Client: What surface does this nanobody cover on its target, the nucleoside triphosphatase YtkD from Bacillales?

Target: MTEKTFQDFYQNQVYFSTDDHPYGSDPRHVWVITRHKGDWLLTKHRSRGMEFPGGKVEAGETAEQAAVREVYEETGGIVRDIHYIGQYRVEGRKETVIKNVYFADVPEVEKKDNYHETRGPRFVQKLPGRIRGHRGYSFIMKDDVLPLSLAEVARRFPEGSAKMRGS

Starting nanobody: EVQLQASGGGLVQPGGSLRLSCAASGITRRIGLMSWYRQAPGKQREVVATIRSDGGINYQDSVEGRFTISRDMAKNTVYLQMNSLKPEDTAVYFCNAVVDYNFGEEYWGQGTQVTVSS

Predicted structure:
């Protein structure tokens, strides 16, 4: 069990792990590291800026179902396989929130008329080296959850590995 | 706790200008972002402009180049300078502050009416 601790953009204490759901089975939110044909697949949130897709788990759905739904809603990405990467908990002043991180290679991206809270997909060949100072990027991208998650994705799903799951 | 007071609405002719203000009080933590939303009769509320505590700014496409969001950190106040107003800009304008998205900690001000008509 390797746990990392750090503060998020809001100065909350965060506990992150790549172990299997160490903080609980009922995350409030999901966040999905998405890749399309070698590019990172982000969305441009109408108020937060550039970010990987994600959102709240709704009543009656699993965290994985929420992750698949959010990728489609915010980017048009059609997820066929989704992979658990890790879990983190954010300790606020009044409560604690648990969030799941997933990874998906997204082979197909559908153009939609409505992307809900976002302006739709953005394809990024290389993320900025200094995201924390980048005014175009969301707070969600500006703590150690991102680099820790990307390190796990790189370890398990090397770039260019549009793995032939059904081939 | 945090309270938002929006003002500056009014009646203006097409091509005119208005400046909206939103003053935040009761601040005990840094506000992560502040936004202006608008809601026209029979329409869904939509985000118009956002300014984030890291200096990031976003505009709705229909207002970019005409509207400017800015802030006065000393006064905890956010402004929306609205130029080249069109009848389509007629709506109730609301300010919004998100202190922490992780916990849904956000606040809404009361609306201020903007009417653009000849």
């Amino acid at each position: 069990m390797t746990e990392k601790t750090f503060q998020d953009f809001y100065q909350n204490q965060v506990y992150f792990s790549t172990d299997d759901h160490p903080y609980g089975s009922d995350p409030r939110h999901v966040w999905v590291i998405t890749r399309h044909k070698g590019d990172w697949l982000l969305t441009k949130h109408r108020s937060r800026g550039m970010e990987f897709p994600g959102g709240k788990v709704e009543a009656g759905e699993t965290a994985e179902q929420a992750a698949v739904r959010e990728v489609y809603e915010e980017t048009g990405g059609i997820v066929r396989d989704i992979h658990y990467i890790g879990q983190y908990r954010v300790e606020g002043r009044k409560e604690t929130v648990i969030k799941n991180v997933y990874f998906a290679d997204v082979p197909e991206v559908e153009k939609k008329d409505n992307y809900h809270e976002t302006r739709g997909p953005r394809f990024v060949q290389k993320l900025p080296g200094r995201i924390r100072g980048h005014r175009g990027y969301s707070f969600i991208m500006k703590d150690d959850v991102l680099p820790l998650s990307l390190a796990e994705v790189a370890r398990r799903f090397p770039e260019g590995s549009a793995k032939m799951r059904g081939s | 706790e945090v309270q938002l007071q929006a003002s500056g609405g009014g009646l203006v002719q097409p091509g005119g200008s208005l400046r909206l203000s939103c003053a935040a009080s009761g601040i005990t933590r840094r506000i992560g972002l502040m936004s202006w939303y608008r809601q026209a009769p029979g329409k869904q509320r939509e985000v118009v402009a956002t300014i984030r505590s890291d200096g990031g700014i976003n505009y709705q496409d229909s207002v970019e180049g005409r509207f400017t969001i800015s802030r006065d950190m000393a006064k905890n106040t956010v402004y929306l300078q609205m130029n080249s107003l069109k009848p389509e800009d007629t709506a109730v304008y609301f300010c919004n502050a998100v202190v922490d998205y992780n916990f849904g900690e956000e606040y809404w001000g009361q609306g201020t009416q903007v009417t653009v008509s000849s």

Consultant: It covers a patch made mostly of strands and loops. The binder's CDR3 lies against target Tyr10, Asn12 and the stretch from Val90 to Lys99. Its CDR2 meets target Ser47 and Phe139 among the basic residues Arg48, Arg135 and Lys142. Every structure and effect on binding here is a computational judgment of a predicted interface, not a measurement.

Client: How does p.Ser35Gln/p.Asp100Ala in the binder affect affinity?

Consultant: Predicted affinity falls sharply. Asp100 in CDR3 rests against target Tyr10 and hydrogen-bonds to target Asn12, a bond alanine's side chain cannot make. Ser35 in CDR1 only grazes target Ser47, and glutamine needs more room. The variant has no reliable placement, and either mutation could be responsible.

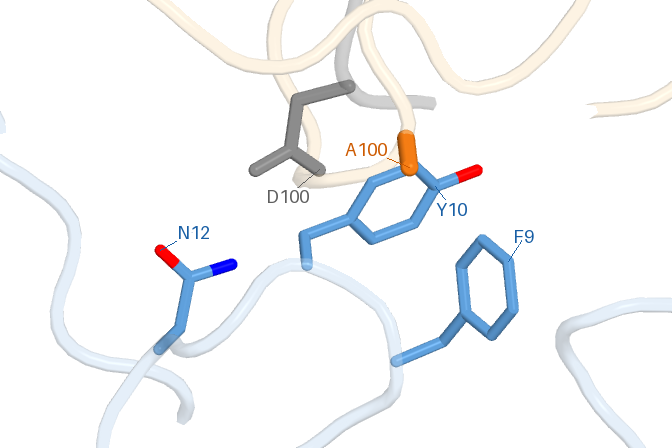
Binder p.Asp100Ala is overlaid on the earlier pose, with the old side chain gray, the new one orange, and target Phe9, Tyr10 and Asn12 blue. These views use one predicted model apiece and draw its polar contacts as dashes; the discussion ignores those that don't recur across predictions.

Client: Would you label p.Arg30Pro/p.Asn102Met a gain, a loss or neutral?

Consultant: A large predicted loss. Arg30 in CDR1 hydrogen-bonds to the backbone of target Phe9, while Asn102 in CDR3 bonds to target Asp8 and Lys99 and touches Val90. The new contacts are uncertain, but proline may distort its loop, and methionine lacks the amide that suits those polar partners.

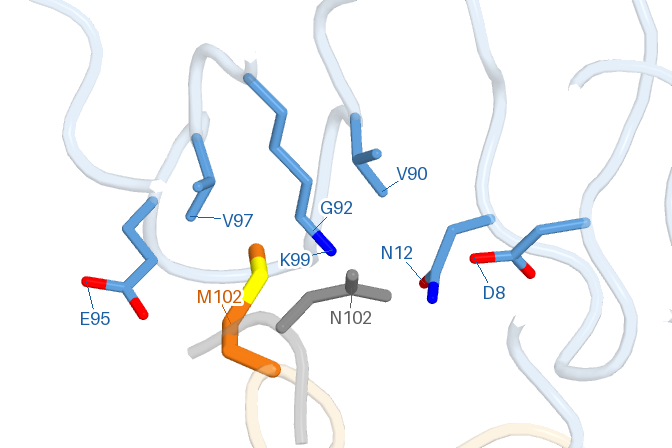
Binder p.Asn102Met is shown with target Asp8, Val90 and Lys99.

Client: Is p.Arg52Tyr/p.Gly56Gln going to bind worse?

Consultant: Yes, far worse in the prediction. In CDR2, Arg52 hydrogen-bonds to the target backbone at Ser47, Arg48 and Arg135 and lies against Arg48 and Phe139. Binder Gly56 just brushes target Arg135. No dependable pose emerges. Tyrosine probably cannot reproduce arginine's spread of hydrogen bonds, though replacing glycine may also hurt.

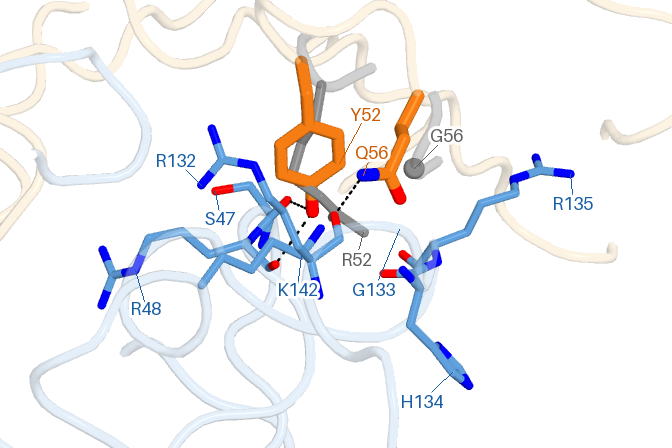
Binder p.Arg52Tyr/p.Gly56Gln is shown with target Ser47, Arg48 and Arg135.

Client: Tell me whether p.Asp54Asn leaves binding better or worse.

Consultant: Much worse, as modelled. Asp54 in CDR2 touches target Phe9 and forms a salt bridge with target Lys142. Asparagine is nearly the same size but neutral, which suggests the charge matters, although the variant cannot be placed well enough to confirm that.

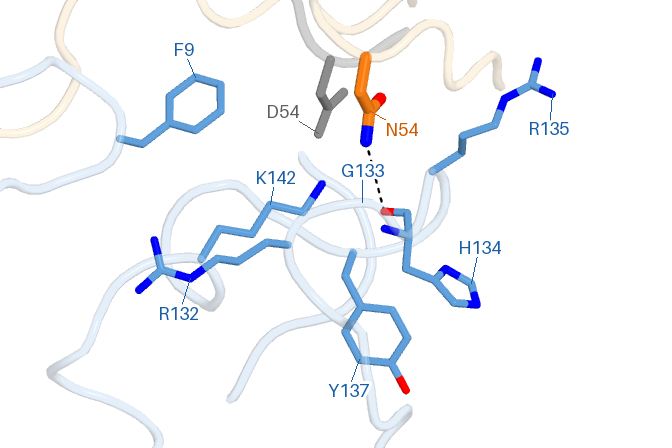
Binder p.Asp54Asn is shown with target Phe9, Arg135 and Lys142.

Client: Suppose someone swaps in p.Tyr59His/p.Asp100Ser. Is that an upgrade?

Consultant: No, a steep predicted downgrade, with no trustworthy pose. Tyr59 in CDR2 bonds to target Arg119 through its own backbone, which histidine could in principle do too. Serine at binder position 100 may be too short to reach target Asn12, but this step doesn't separate the mutations.

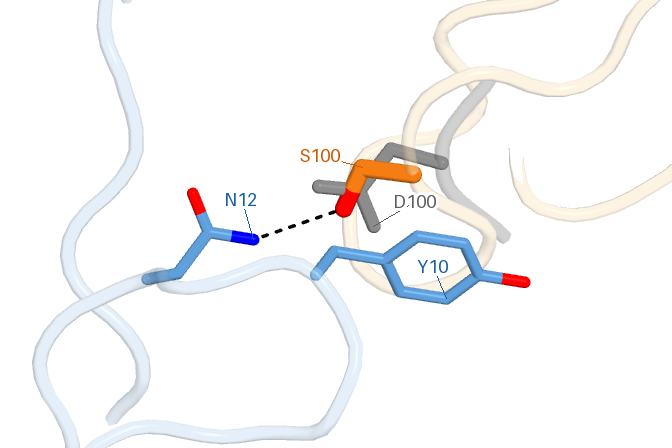
Binder p.Asp100Ser is shown with target Tyr10 and Asn12.

Client: Is p.Thr50Leu/p.Phe103Tyr an improvement?

Consultant: No, it's computed to be a long way backward. Thr50 in CDR2 sits against target Ser47, and Phe103 in CDR3 nestles among target Val90, Gly92, Glu95, Thr96 and Val97. Both replacements are larger and might crowd these sites, though their contacts are unresolved. The starting sequence remains the working design.

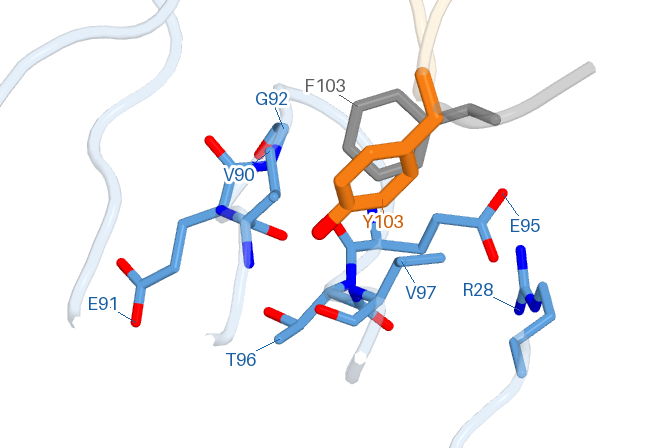
Binder p.Phe103Tyr is overlaid on the earlier pose beside target Val90, Gly92, Glu95, Thr96 and Val97.

Client: What does p.Leu33Met/p.Asn102Gln do to affinity?

Consultant: Predicted affinity increases, and both mutations enter the working design. In CDR1, Leu33 leans on target Phe139, whereas Met33 lies against target Ser47 and Arg48. Binder Gln102 keeps the hydrogen bonds to target Asp8 and Lys99 and the contact with Val90. Unlike methionine at that position, it retains an amide, able to donate to the acid and accept from the lysine.

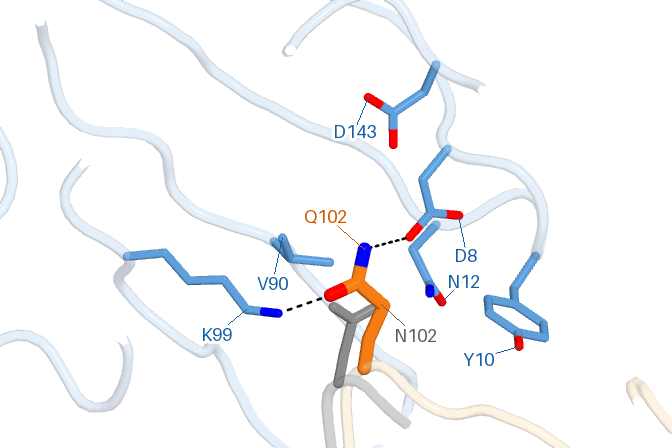
Binder p.Asn102Gln is shown with target Asp8, Val90 and Lys99.

Client: Is p.Gly55Met a gain, a loss or neutral?

Consultant: A predicted loss, so glycine stays. Gly55 in CDR2 scarcely reaches target Arg135, while methionine packs against it. That added contact doesn't explain the result; perhaps the loop needs glycine's backbone freedom.

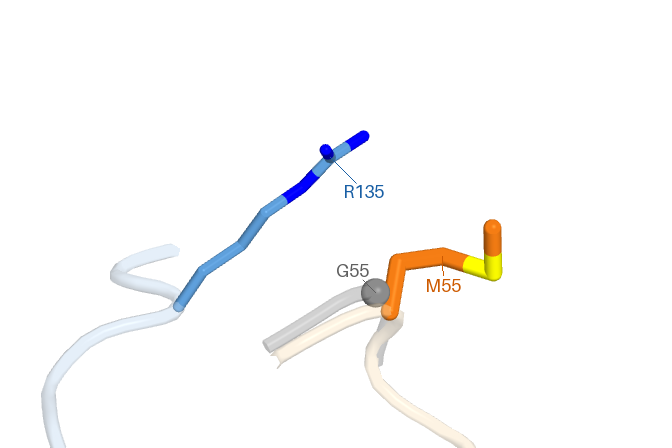
Binder p.Gly55Met is shown with target Arg135.

Client: Will p.Asn58Glu/p.Tyr101Ile bind worse?

Consultant: No, it's predicted to bind better, and both mutations are kept. Asn58 in CDR2 only skims the target, but Glu58 forms a salt bridge with target Lys44 and packs against Arg46 and Ser47. In CDR3, Ile101 preserves tyrosine's contacts with target Tyr10 and Arg48 and adds Phe139. Charge pairing, hydrophobic fit or both could account for the gain.

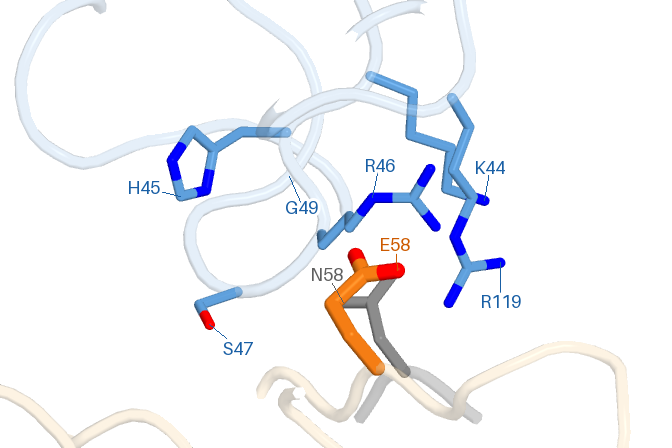
Binder p.Asn58Glu is shown with target Lys44, Arg46 and Ser47.

Client: Does the reversion p.Met33Leu leave binding better or worse than in the working design?

Consultant: Neither; predicted binding is about equal, and Met33 stays. Leucine loosens the contact with target Ser47 and Arg48, and binder Thr50 loses a hydrogen bond it now makes to Ser47, at little apparent cost. This hints that Gln102 drives the earlier paired gain, though the surrounding sequence now differs.

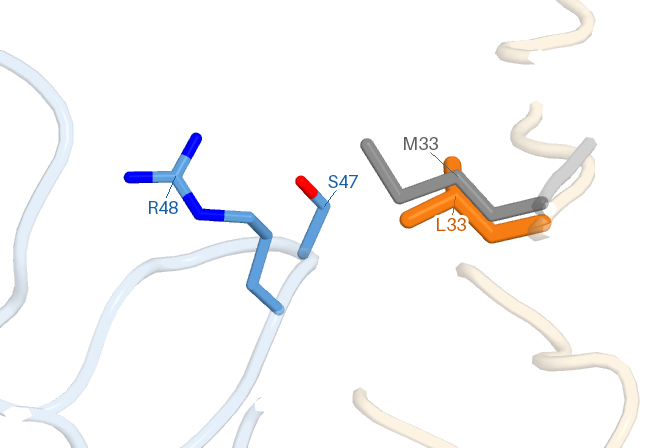
Binder p.Met33Leu is shown with target Ser47 and Arg48.

Client: Suppose p.Asp100Tyr goes in. Would that be an upgrade?

Consultant: No, a major predicted downgrade. The binder has no convincing pose once Asp100 is gone from beside target Tyr10 and Asn12. This mutation comes alone, so the position itself matters. Together with the alanine and serine variants, it suggests that a compact carboxylate suits the site.

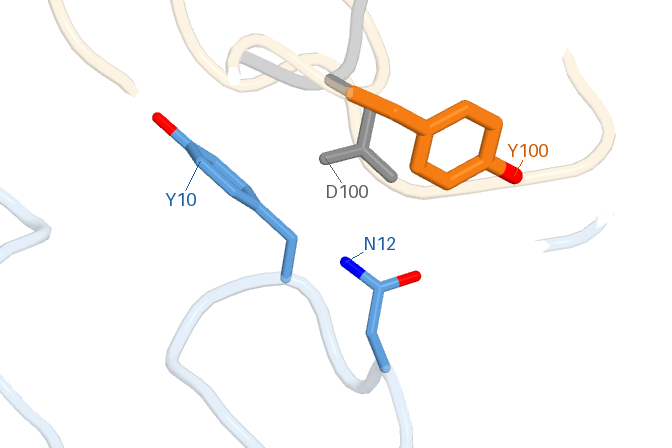
Binder p.Asp100Tyr is shown with target Tyr10 and Asn12.

Client: Does p.Gly104Asp improve on the working design?

Consultant: Yes, it's a predicted improvement and carries forward. Gly104 in CDR3 has no consistent partner, whereas aspartate hydrogen-bonds to target His29 and lies against target Lys56, forming a salt bridge. Elsewhere, binder Gln102 gains contact with target Tyr10, and binder Ile101 loses target Phe139. The benefit probably comes from giving a basic patch an acidic partner.

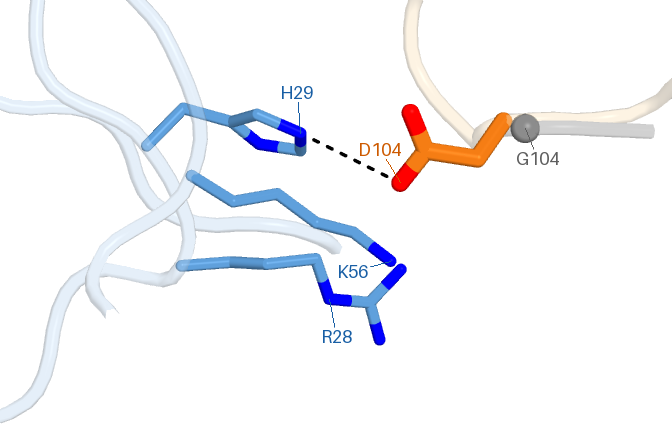
Binder p.Gly104Asp is shown with target Arg28, His29 and Lys56.

Client: Evaluate the effect of p.Asp54Glu/p.Asp104His on affinity.

Consultant: Affinity is expected to decrease, so neither is kept. Glu54 retains the salt bridge to target Lys142 but loses Asp54's current backbone hydrogen bond to target Arg135 and contact with Phe139. His104 gives up target His29 and Lys56, and binder Met33 slips off target Arg48. Charge alone may not suffice at position 54, though the losses at 104 could also explain the decline.

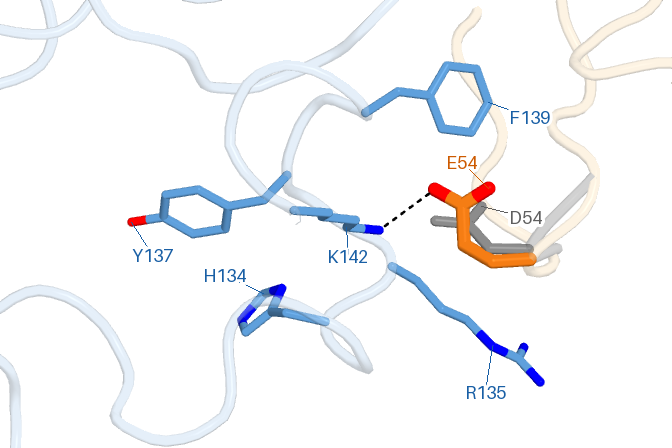
Binder p.Asp54Glu is shown with target Arg135, Phe139 and Lys142.

Client: Gain, loss or neutral for p.Arg52Asn/p.Ser53Ile?

Consultant: A heavy predicted loss, and both are dropped. Asn52 loses arginine's bonds to the target backbone and hardly reaches target Phe139, while Ile53 firms up a faint contact with target Phe9. Binder Thr50, Asp54 and Phe103 also shed contacts. Binder Asp104 gains a salt bridge to target Arg28, but binder Asp100 nears the like-charged target Asp8. As with tyrosine at 52, losing arginine plausibly unsettles the wider interface.

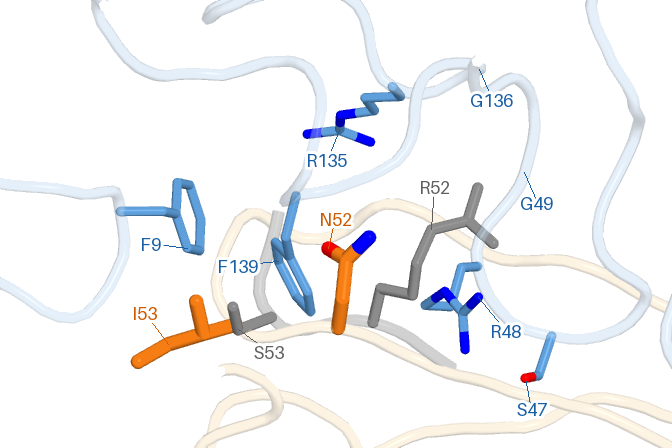
Binder p.Arg52Asn/p.Ser53Ile is shown with target Phe9, Ser47, Arg135 and Phe139.

Client: Is p.Asp54Tyr/p.Val99Ile going to bind worse?

Consultant: Yes, worse by prediction, so the working design stands. Tyr54 spreads over target Phe9, Arg135, Ser138, Phe139 and Lys142 and hydrogen-bonds to the target backbone, but forfeits the salt bridge. Binder Thr50 loses its bond to target Ser47, and binder Glu58 its packing there. In CDR3, Ile99 only grazes target Tyr10, as valine does. Tyrosine's contacts may partly offset the missing charge, since asparagine fares worse.

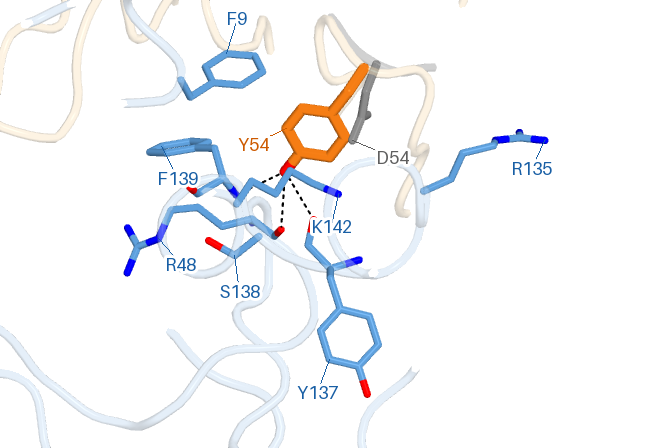
Binder p.Asp54Tyr is shown with target Phe9, Arg135, Phe139 and Lys142.

Client: Which design comes out best?

Consultant: The one carrying p.Leu33Met/p.Asn58Glu/p.Tyr101Ile/p.Asn102Gln/p.Gly104Asp. It is predicted to bind far better than the start, with a confidently modelled interface.

Final nanobody: EVQLQASGGGLVQPGGSLRLSCAASGITRRIGMMSWYRQAPGKQREVVATIRSDGGIEYQDSVEGRFTISRDMAKNTVYLQMNSLKPEDTAVYFCNAVVDIQFDEEYWGQGTQVTVSS

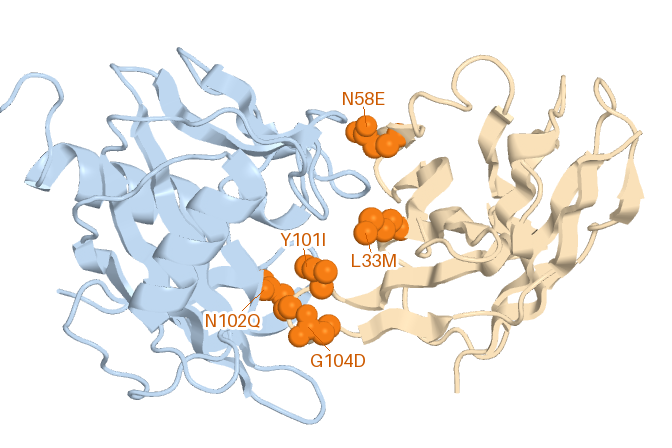
The final complex shows the target in pale blue and the binder in pale orange, with side chains that differ from the start as orange spheres.

Client: So what does this target want from a binder?

Consultant: The predictions favor acids facing its basic residues: binder Asp54, Glu58, Asp61 and Asp104 pair with target Lys142, Lys44, Arg119 and Lys56, respectively. In CDR2 they also favor the long Arg52 reaching the target backbone. In CDR3 they favor aspartate at 100, a hydrophobic side chain at 101, an amide at 102 and phenylalanine at 103. Binder position 33 accepts methionine or leucine.

The evidence is cleanest for binder Asp54, Gly55, Asp100 and Asp104, where single mutations isolate the effect. The predictions argue against neutralizing Asp54, replacing Asp100 or adding bulk at 55 and, from paired mutations only, against replacing Arg52 or enlarging Thr50 and Phe103. Extra packing alone doesn't ensure better predicted binding, especially when it costs a salt bridge.